# An antibody Fv against the PLK1 polo box domain

The starting design is an antibody Fv set against a largely helical face of the polo box domain of human serine/threonine-protein kinase PLK1.

Target sequence: YLRTWFRTRSAIILHLSNGSVQINFFQDHTKLILCPLMAAVTYIDEKRDFRTYRLSLLEEYGCCKELASRLRYARTMVDKLLS

Starting design: VH: EVQLVESGGGLVQPGGSLRLSCAASGFTVSSYDMNWVRQAPGKGLEWVGEIKMKDSGSTTHYAESVKGRFTISRDDSKNSLYLQMNSLKTEDTAVYYCARDPAFSSSKGRVLDKDDPWGQGTTVTVSS VL: DIVMTQTPLSLSVTPGQPASISCKSSQSVQNELGVTLLNWVLQKPGQSPQRLIYEVSNRFSGVPDRFSGSGSGTDFTLKISRVEAEDVGVYYCMQDLRLKTFGQGTKLEIK

This is the structural model for those sequences.
């Protein structure tokens, strides 16, 4: 279930009971789901296609600029949830 | 060693067609956004188009000056990028480069790659 | 289309002196998440282009620290603190927020 949420001008951030954080971006309807237990992120694009990445592989091999900007934003949002 | 090599340039008449190839080595071409960039004689750089990485759906986008005439494709089994040019015009005369977009750190948004691969370019001349 | 306008189009500099190149975009090149997608590219004589700067001010690997980028909004600047002979070439700003567009280029020469 949903523990808490907040909204920015760019996204809604949902903190779920399993520890996951979901970020829904308003402009393009893309989503990130961060799973700390699995150390993984799922990216859902505007066509509702999704791909799950291990964080260790993203750090080693990198990602495109669009995903990187969303992950940087997500880190800031997670910091707000935990503060 | 990370490398891009273009080929397929030549002389062609207006209205003709030509297919350029870009062979990649030292990295997997489908793991990066890839670009074609051209430079007319004595002129500046002009972006031609892109193909997004496989994980982004391999979608293509084009500059308005070539839209409808040029098609970018990728063959993952050959680790190669292609530019199909149709209905060529004299203003398409240029050196054509393929170039790889950088990969970014997931946590910091900084470029991870030590390499900045561009090909050497292949020359297309459209002349009657 | 986002138009990129560079000034000056040509620049002649005494070795060891600073150089500054301006780039102005026709509209914002910042995405909704606050990232400014403004880049600088160099093409040395007879060579393929090479990337210098991404996201306004971040140098690519191997780019000397005498190169620095700055700017905000629609106004951006590339500076070379002390020009060397190897810096000759044409410098382009480039946005990659929507498609990609290059400025006209600025040719840097040594006096």

Numbering is sequential along each chain. CDR-H3 lies across the target from L58 to A68, including the G62–C64 loop. CDR-H2 reaches target R51 and E66, while CDR-L1 meets target F25, S69, R70 and Y73.

All structures and outcomes here are computed predictions, not measurements, and real binding may differ. Each variant is built on and compared with the template, the best design so far.

## CDR-L1 and its neighbouring loops

What does light-chain L33F do?

Result: Predicted affinity is slightly lower, so the template stays. Phenylalanine touches the same target residues as leucine: F25, S69, R70 and Y73. The ring finds no new partner, and may fit this patch less well than a smaller, more flexible side chain.

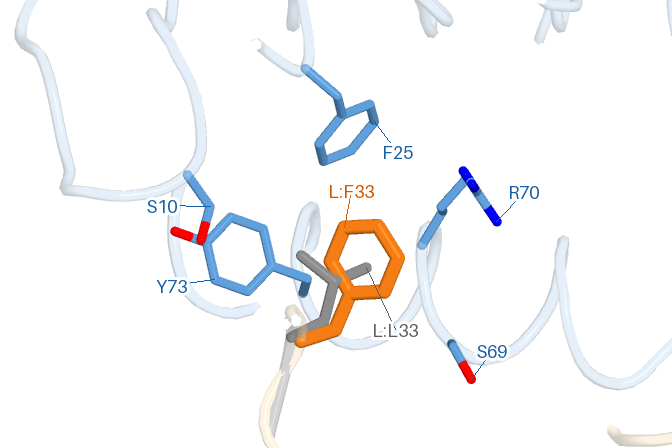
Light-chain L33F near target F25, R70 and Y73, with the old side chain gray, the new one orange and target residues blue. Each close-up shows one of several predicted models, with close polar atoms joined by dashes; the text follows the consensus of the predictions, so the two can differ.

What follows from heavy-chain G109W with light-chain L33D?

Result: Computed binding goes down sharply, and neither edit is kept. The complex cannot be modelled reliably. Aspartate puts a charge where leucine met target F25 and Y73, and tryptophan adds bulk where glycine grazed target R72. Either could be responsible.

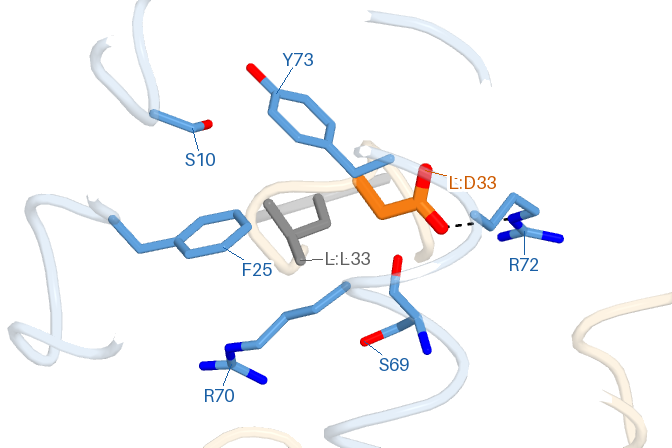
Light-chain L33D near target F25, S69, R70 and Y73.

How do light-chain E32N and E55K fare together?

Result: Predicted affinity is about the same, and the template stands. Light-chain N32 hydrogen-bonds to target Q27 and removes a negative charge near target D28. The charge reversal at light-chain 55 forfeits a salt bridge to target R72. A gain and a loss may cancel, or both may be small.

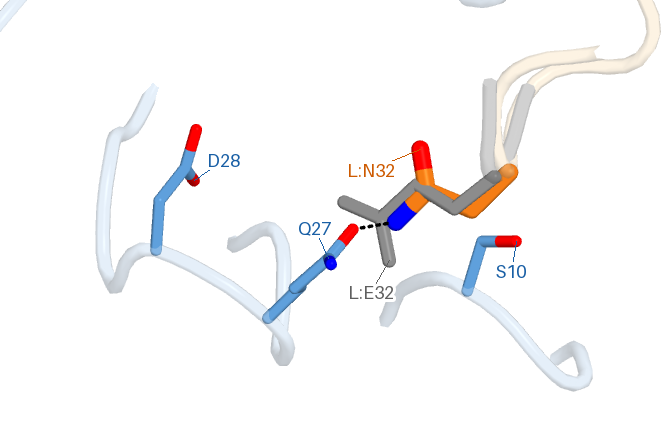
Light-chain E32N beside target S10, Q27 and D28.

What about heavy-chain S105E with light-chain N31A?

Result: Predicted affinity is far lower, so both edits are dropped. The original serine only brushes target E59 and A68, and the asparagine brushes target S69. A glutamate near target E59 might be repelled, but the new pose is too uncertain to identify a cause.

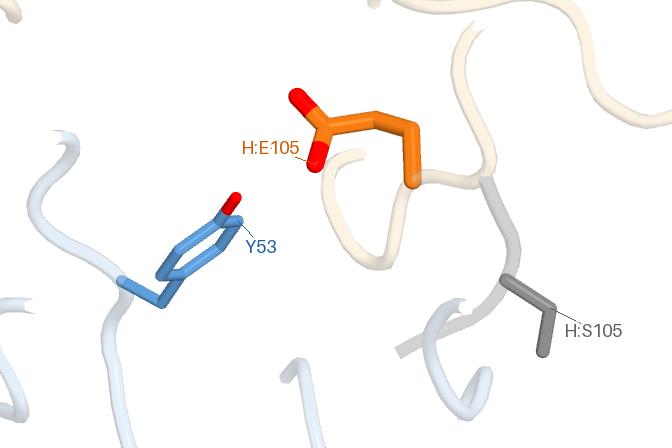
Heavy-chain S105E and target Y53, with the old binder laid onto the new pose.

## Around the target's G62–C64 loop

What is the effect of heavy-chain M53D and S106A?

Result: Computed binding holds about level, and the template is retained. Aspartate gives up most of methionine's contact with target C64. Alanine still rests against target L58 but lacks the hydroxyl that bonded to target E59. New contacts elsewhere, including heavy-chain L112 against target Y61, may compensate.

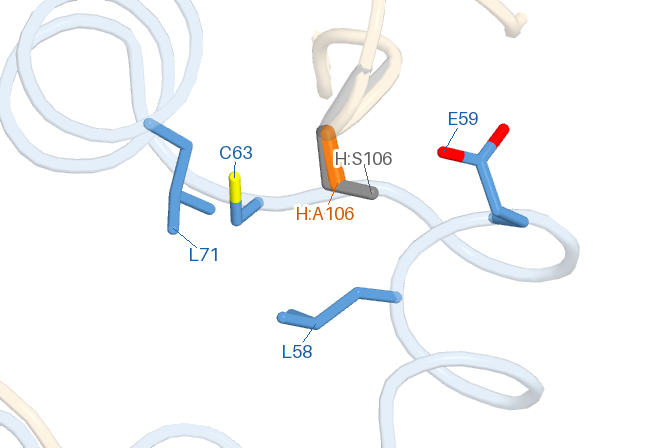
Heavy-chain S106A near target L58, E59, C63 and L71.

Suppose light-chain L33F is paired with light-chain D96W. What happens?

Result: Computed binding goes down, and the pair is set aside. No dependable pose emerges. The template's aspartate lies against target K65, where a bulky, uncharged ring may suit less well, although L33F already carries a slight cost alone.

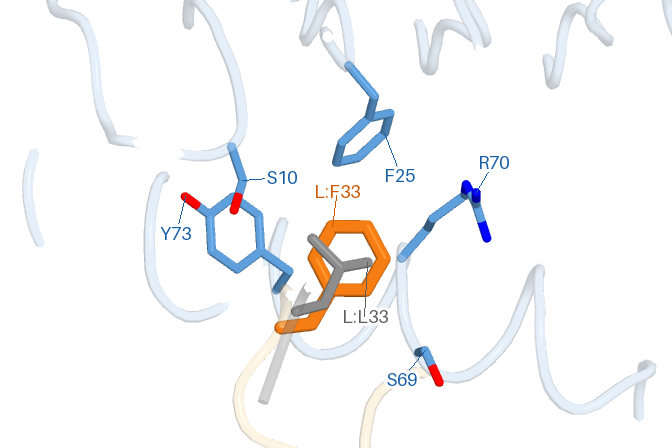
Light-chain L33F among target F25, S69, R70 and Y73.

How does the design respond to heavy-chain D55E and F104L?

Result: Predicted affinity is much lower, so neither edit stays. In the template, the aspartate pairs with target R51, while the phenylalanine lies against target K65 and A68. Losing that flat ring or lengthening the acid could disturb the fit, but the variant cannot be placed with confidence.

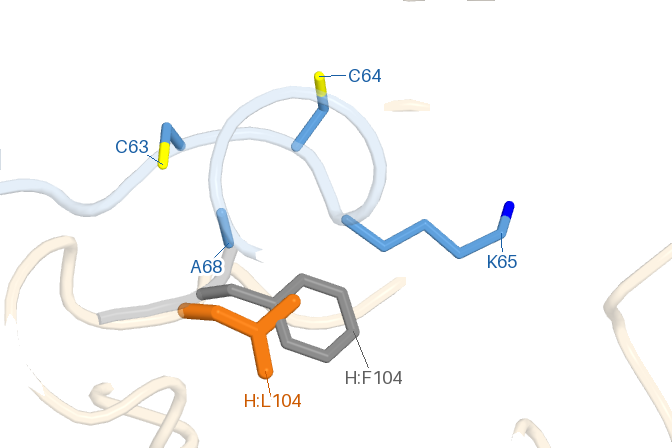
Heavy-chain F104L near target C63, K65 and A68.

What do heavy-chain A103R and F104Y do together?

Result: Predicted affinity is higher, and this variant becomes the template. Where alanine touched only target G62, arginine stretches along Y61, G62 and C63 and hydrogen-bonds to the backbone of the first two. Tyrosine preserves phenylalanine's backbone bond to target C63 and its contacts with K65 and A68. Broader coverage of the loop may help, but neither edit is tested alone.

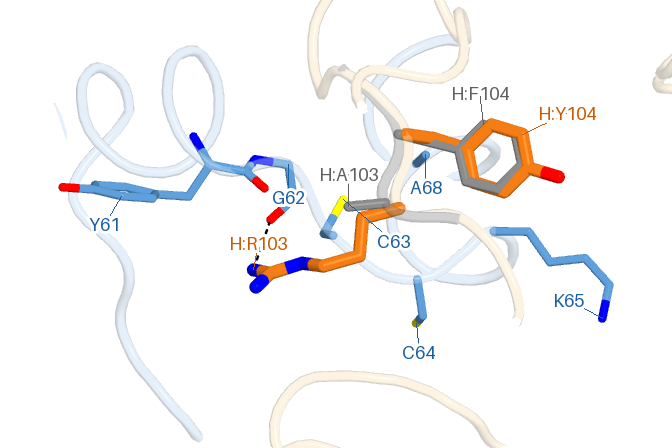
Heavy-chain A103R and F104Y beside target Y61, G62, C63, K65 and A68.

What does light-chain L37Y change?

Result: Computed binding goes up, and the edit joins the template. Both side chains contact target K65, and neighbouring light-chain V35 now settles against target S69. The aromatic ring plausibly offers a broader surface for the lysine's long hydrocarbon stem.

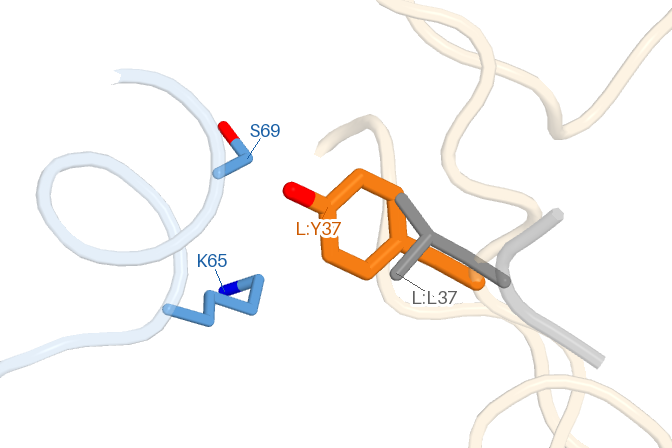
Light-chain L37Y beside target K65 and S69.

How does heavy-chain R103Y compare?

Result: Predicted affinity hardly moves, so arginine stays. Tyrosine covers target G62 and C63 without arginine's hydrogen bonds to the loop backbone. Covering the loop may matter more than those bonds, though new bonds from heavy-chain S106 to target R75 could mask a loss.

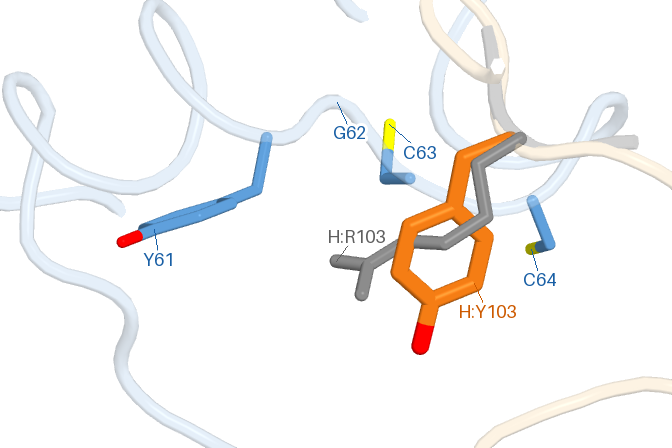
Heavy-chain R103Y along target Y61, G62, C63 and C64.

## The target's R51 strand and the flanks of the site

What comes of heavy-chain D55Y with S107P?

Result: Predicted affinity is lower, and the template is unchanged. Tyrosine maintains backbone bonding to the target strand and contact with Y53, but loses the salt bridge to R51. Proline still touches target R75 but gives up serine's hydrogen bond to E59. Either loss may contribute.

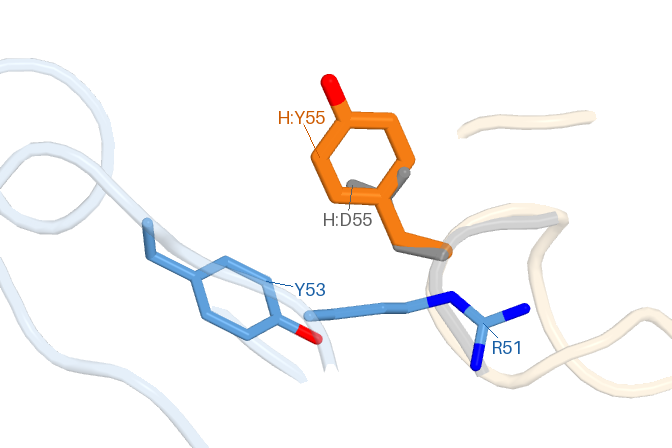
Heavy-chain D55Y beside target R51 and Y53.

And heavy-chain D55S on its own?

Result: Computed binding goes down slightly, so aspartate remains. Serine has backbone hydrogen bonds with target R51 and Y53, but lacks aspartate's close fit against them and its salt bridge to R51. The small cost suggests that these side-chain contacts play a supporting role.

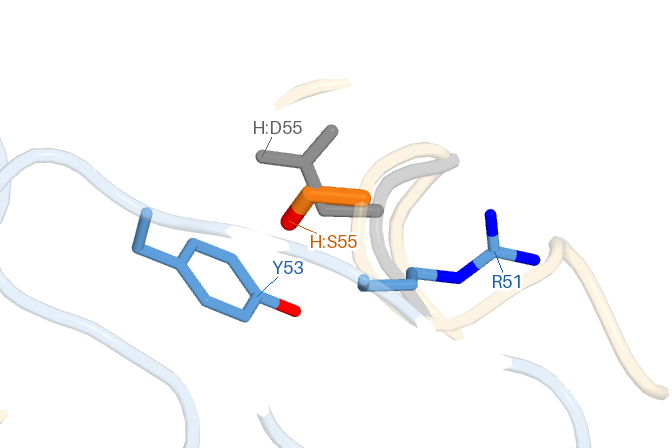
Heavy-chain D55S beside target R51 and Y53.

What does heavy-chain S106A do alone?

Result: Predicted affinity is essentially unchanged, and the edit is not adopted. Alanine keeps contact with target L58 while losing L71 and the hydrogen bond to E59. Heavy-chain S105 now bonds to that glutamate, which may make the missing hydroxyl dispensable.

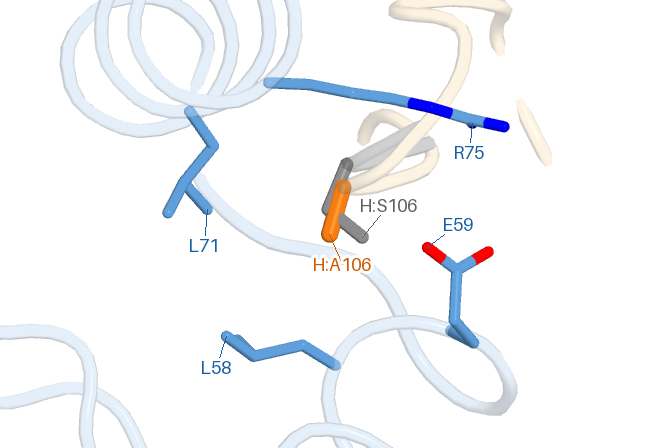
Heavy-chain S106A near target L58, E59, L71 and R75.

What if heavy-chain S106A comes with light-chain E32D?

Result: Computed binding goes up, and both edits enter the template. Alanine again touches target L58. Because S106A alone is neutral, the gain points to E32D, by itself or in combination. The shorter acid keeps the contacts with target S10 and Q27 and no longer sits near D28. Relief of that repulsion may outweigh its lost salt bridge to target R70.

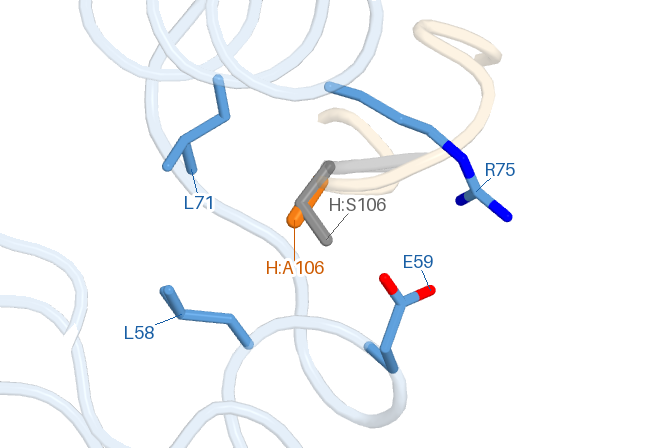
Heavy-chain S106A with target L58, E59, L71 and R75.

What is the effect of heavy-chain K54A and K108T?

Result: Computed binding stays about where it was, and both lysines are retained. Alanine preserves the backbone hydrogen bond to target R51, and threonine, like lysine before it, only skims target R72. Neither lysine side chain appears to contribute much.

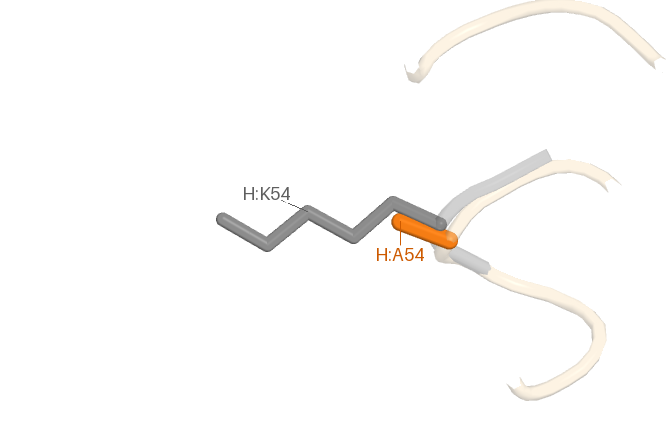
Heavy-chain K54A, with no target residue close enough to be drawn.

What does light-chain L33F do on this template?

Result: Predicted affinity is far lower, so leucine stays. Either side chain meets target F25, R70 and Y73. Elsewhere, heavy-chain K54 loses its bond to target R51 and heavy-chain A106 leaves target L58, while other contacts form. The ring may shift the whole Fv, but the contacts do not clearly explain why it costs so much more here.

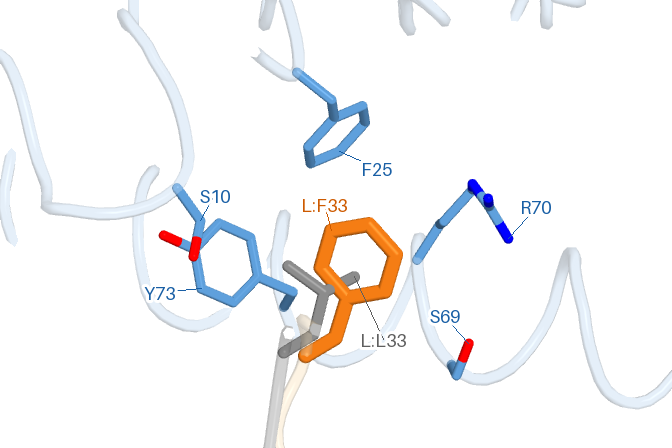
Light-chain L33F near target F25, S69, R70 and Y73.

## The whole interface

The best design carries heavy-chain A103R, F104Y and S106A with light-chain E32D and L37Y. Its predicted affinity is far higher than the starting design's, and its interface is modelled with moderate confidence.

Final design: VH: EVQLVESGGGLVQPGGSLRLSCAASGFTVSSYDMNWVRQAPGKGLEWVGEIKMKDSGSTTHYAESVKGRFTISRDDSKNSLYLQMNSLKTEDTAVYYCARDPRYSASKGRVLDKDDPWGQGTTVTVSS VL: DIVMTQTPLSLSVTPGQPASISCKSSQSVQNDLGVTYLNWVLQKPGQSPQRLIYEVSNRFSGVPDRFSGSGSGTDFTLKISRVEAEDVGVYYCMQDLRLKTFGQGTKLEIK

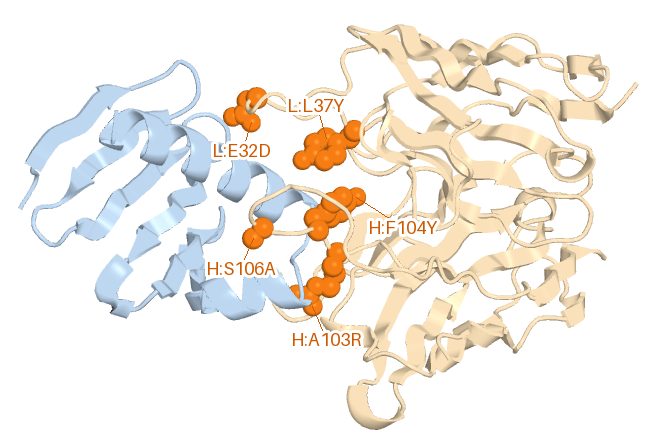
The final complex, with the target pale blue, the binder pale orange and side chains that differ from the start as orange spheres.

The predictions favor a large side chain, arginine or tyrosine, at heavy-chain 103 over the target's G62–C64 loop. They favor aromatic rings at heavy-chain 104 and light-chain 37 around target K65, with light-chain D96 supplying the opposite charge. In CDR-L1 they prefer leucine at 33 against target F25 and Y73, and the shorter acid at 32. Aspartate has a slight edge over serine at heavy-chain 55, while heavy-chain 106 accepts serine or alanine.

The clearest thing to avoid is phenylalanine at light-chain 33. The predictions also disfavor light-chain N31A, L33D and D96W and heavy-chain D55E, D55Y, F104L, S105E, S107P and G109W, but each appears only in a pair, so its individual cost is uncertain.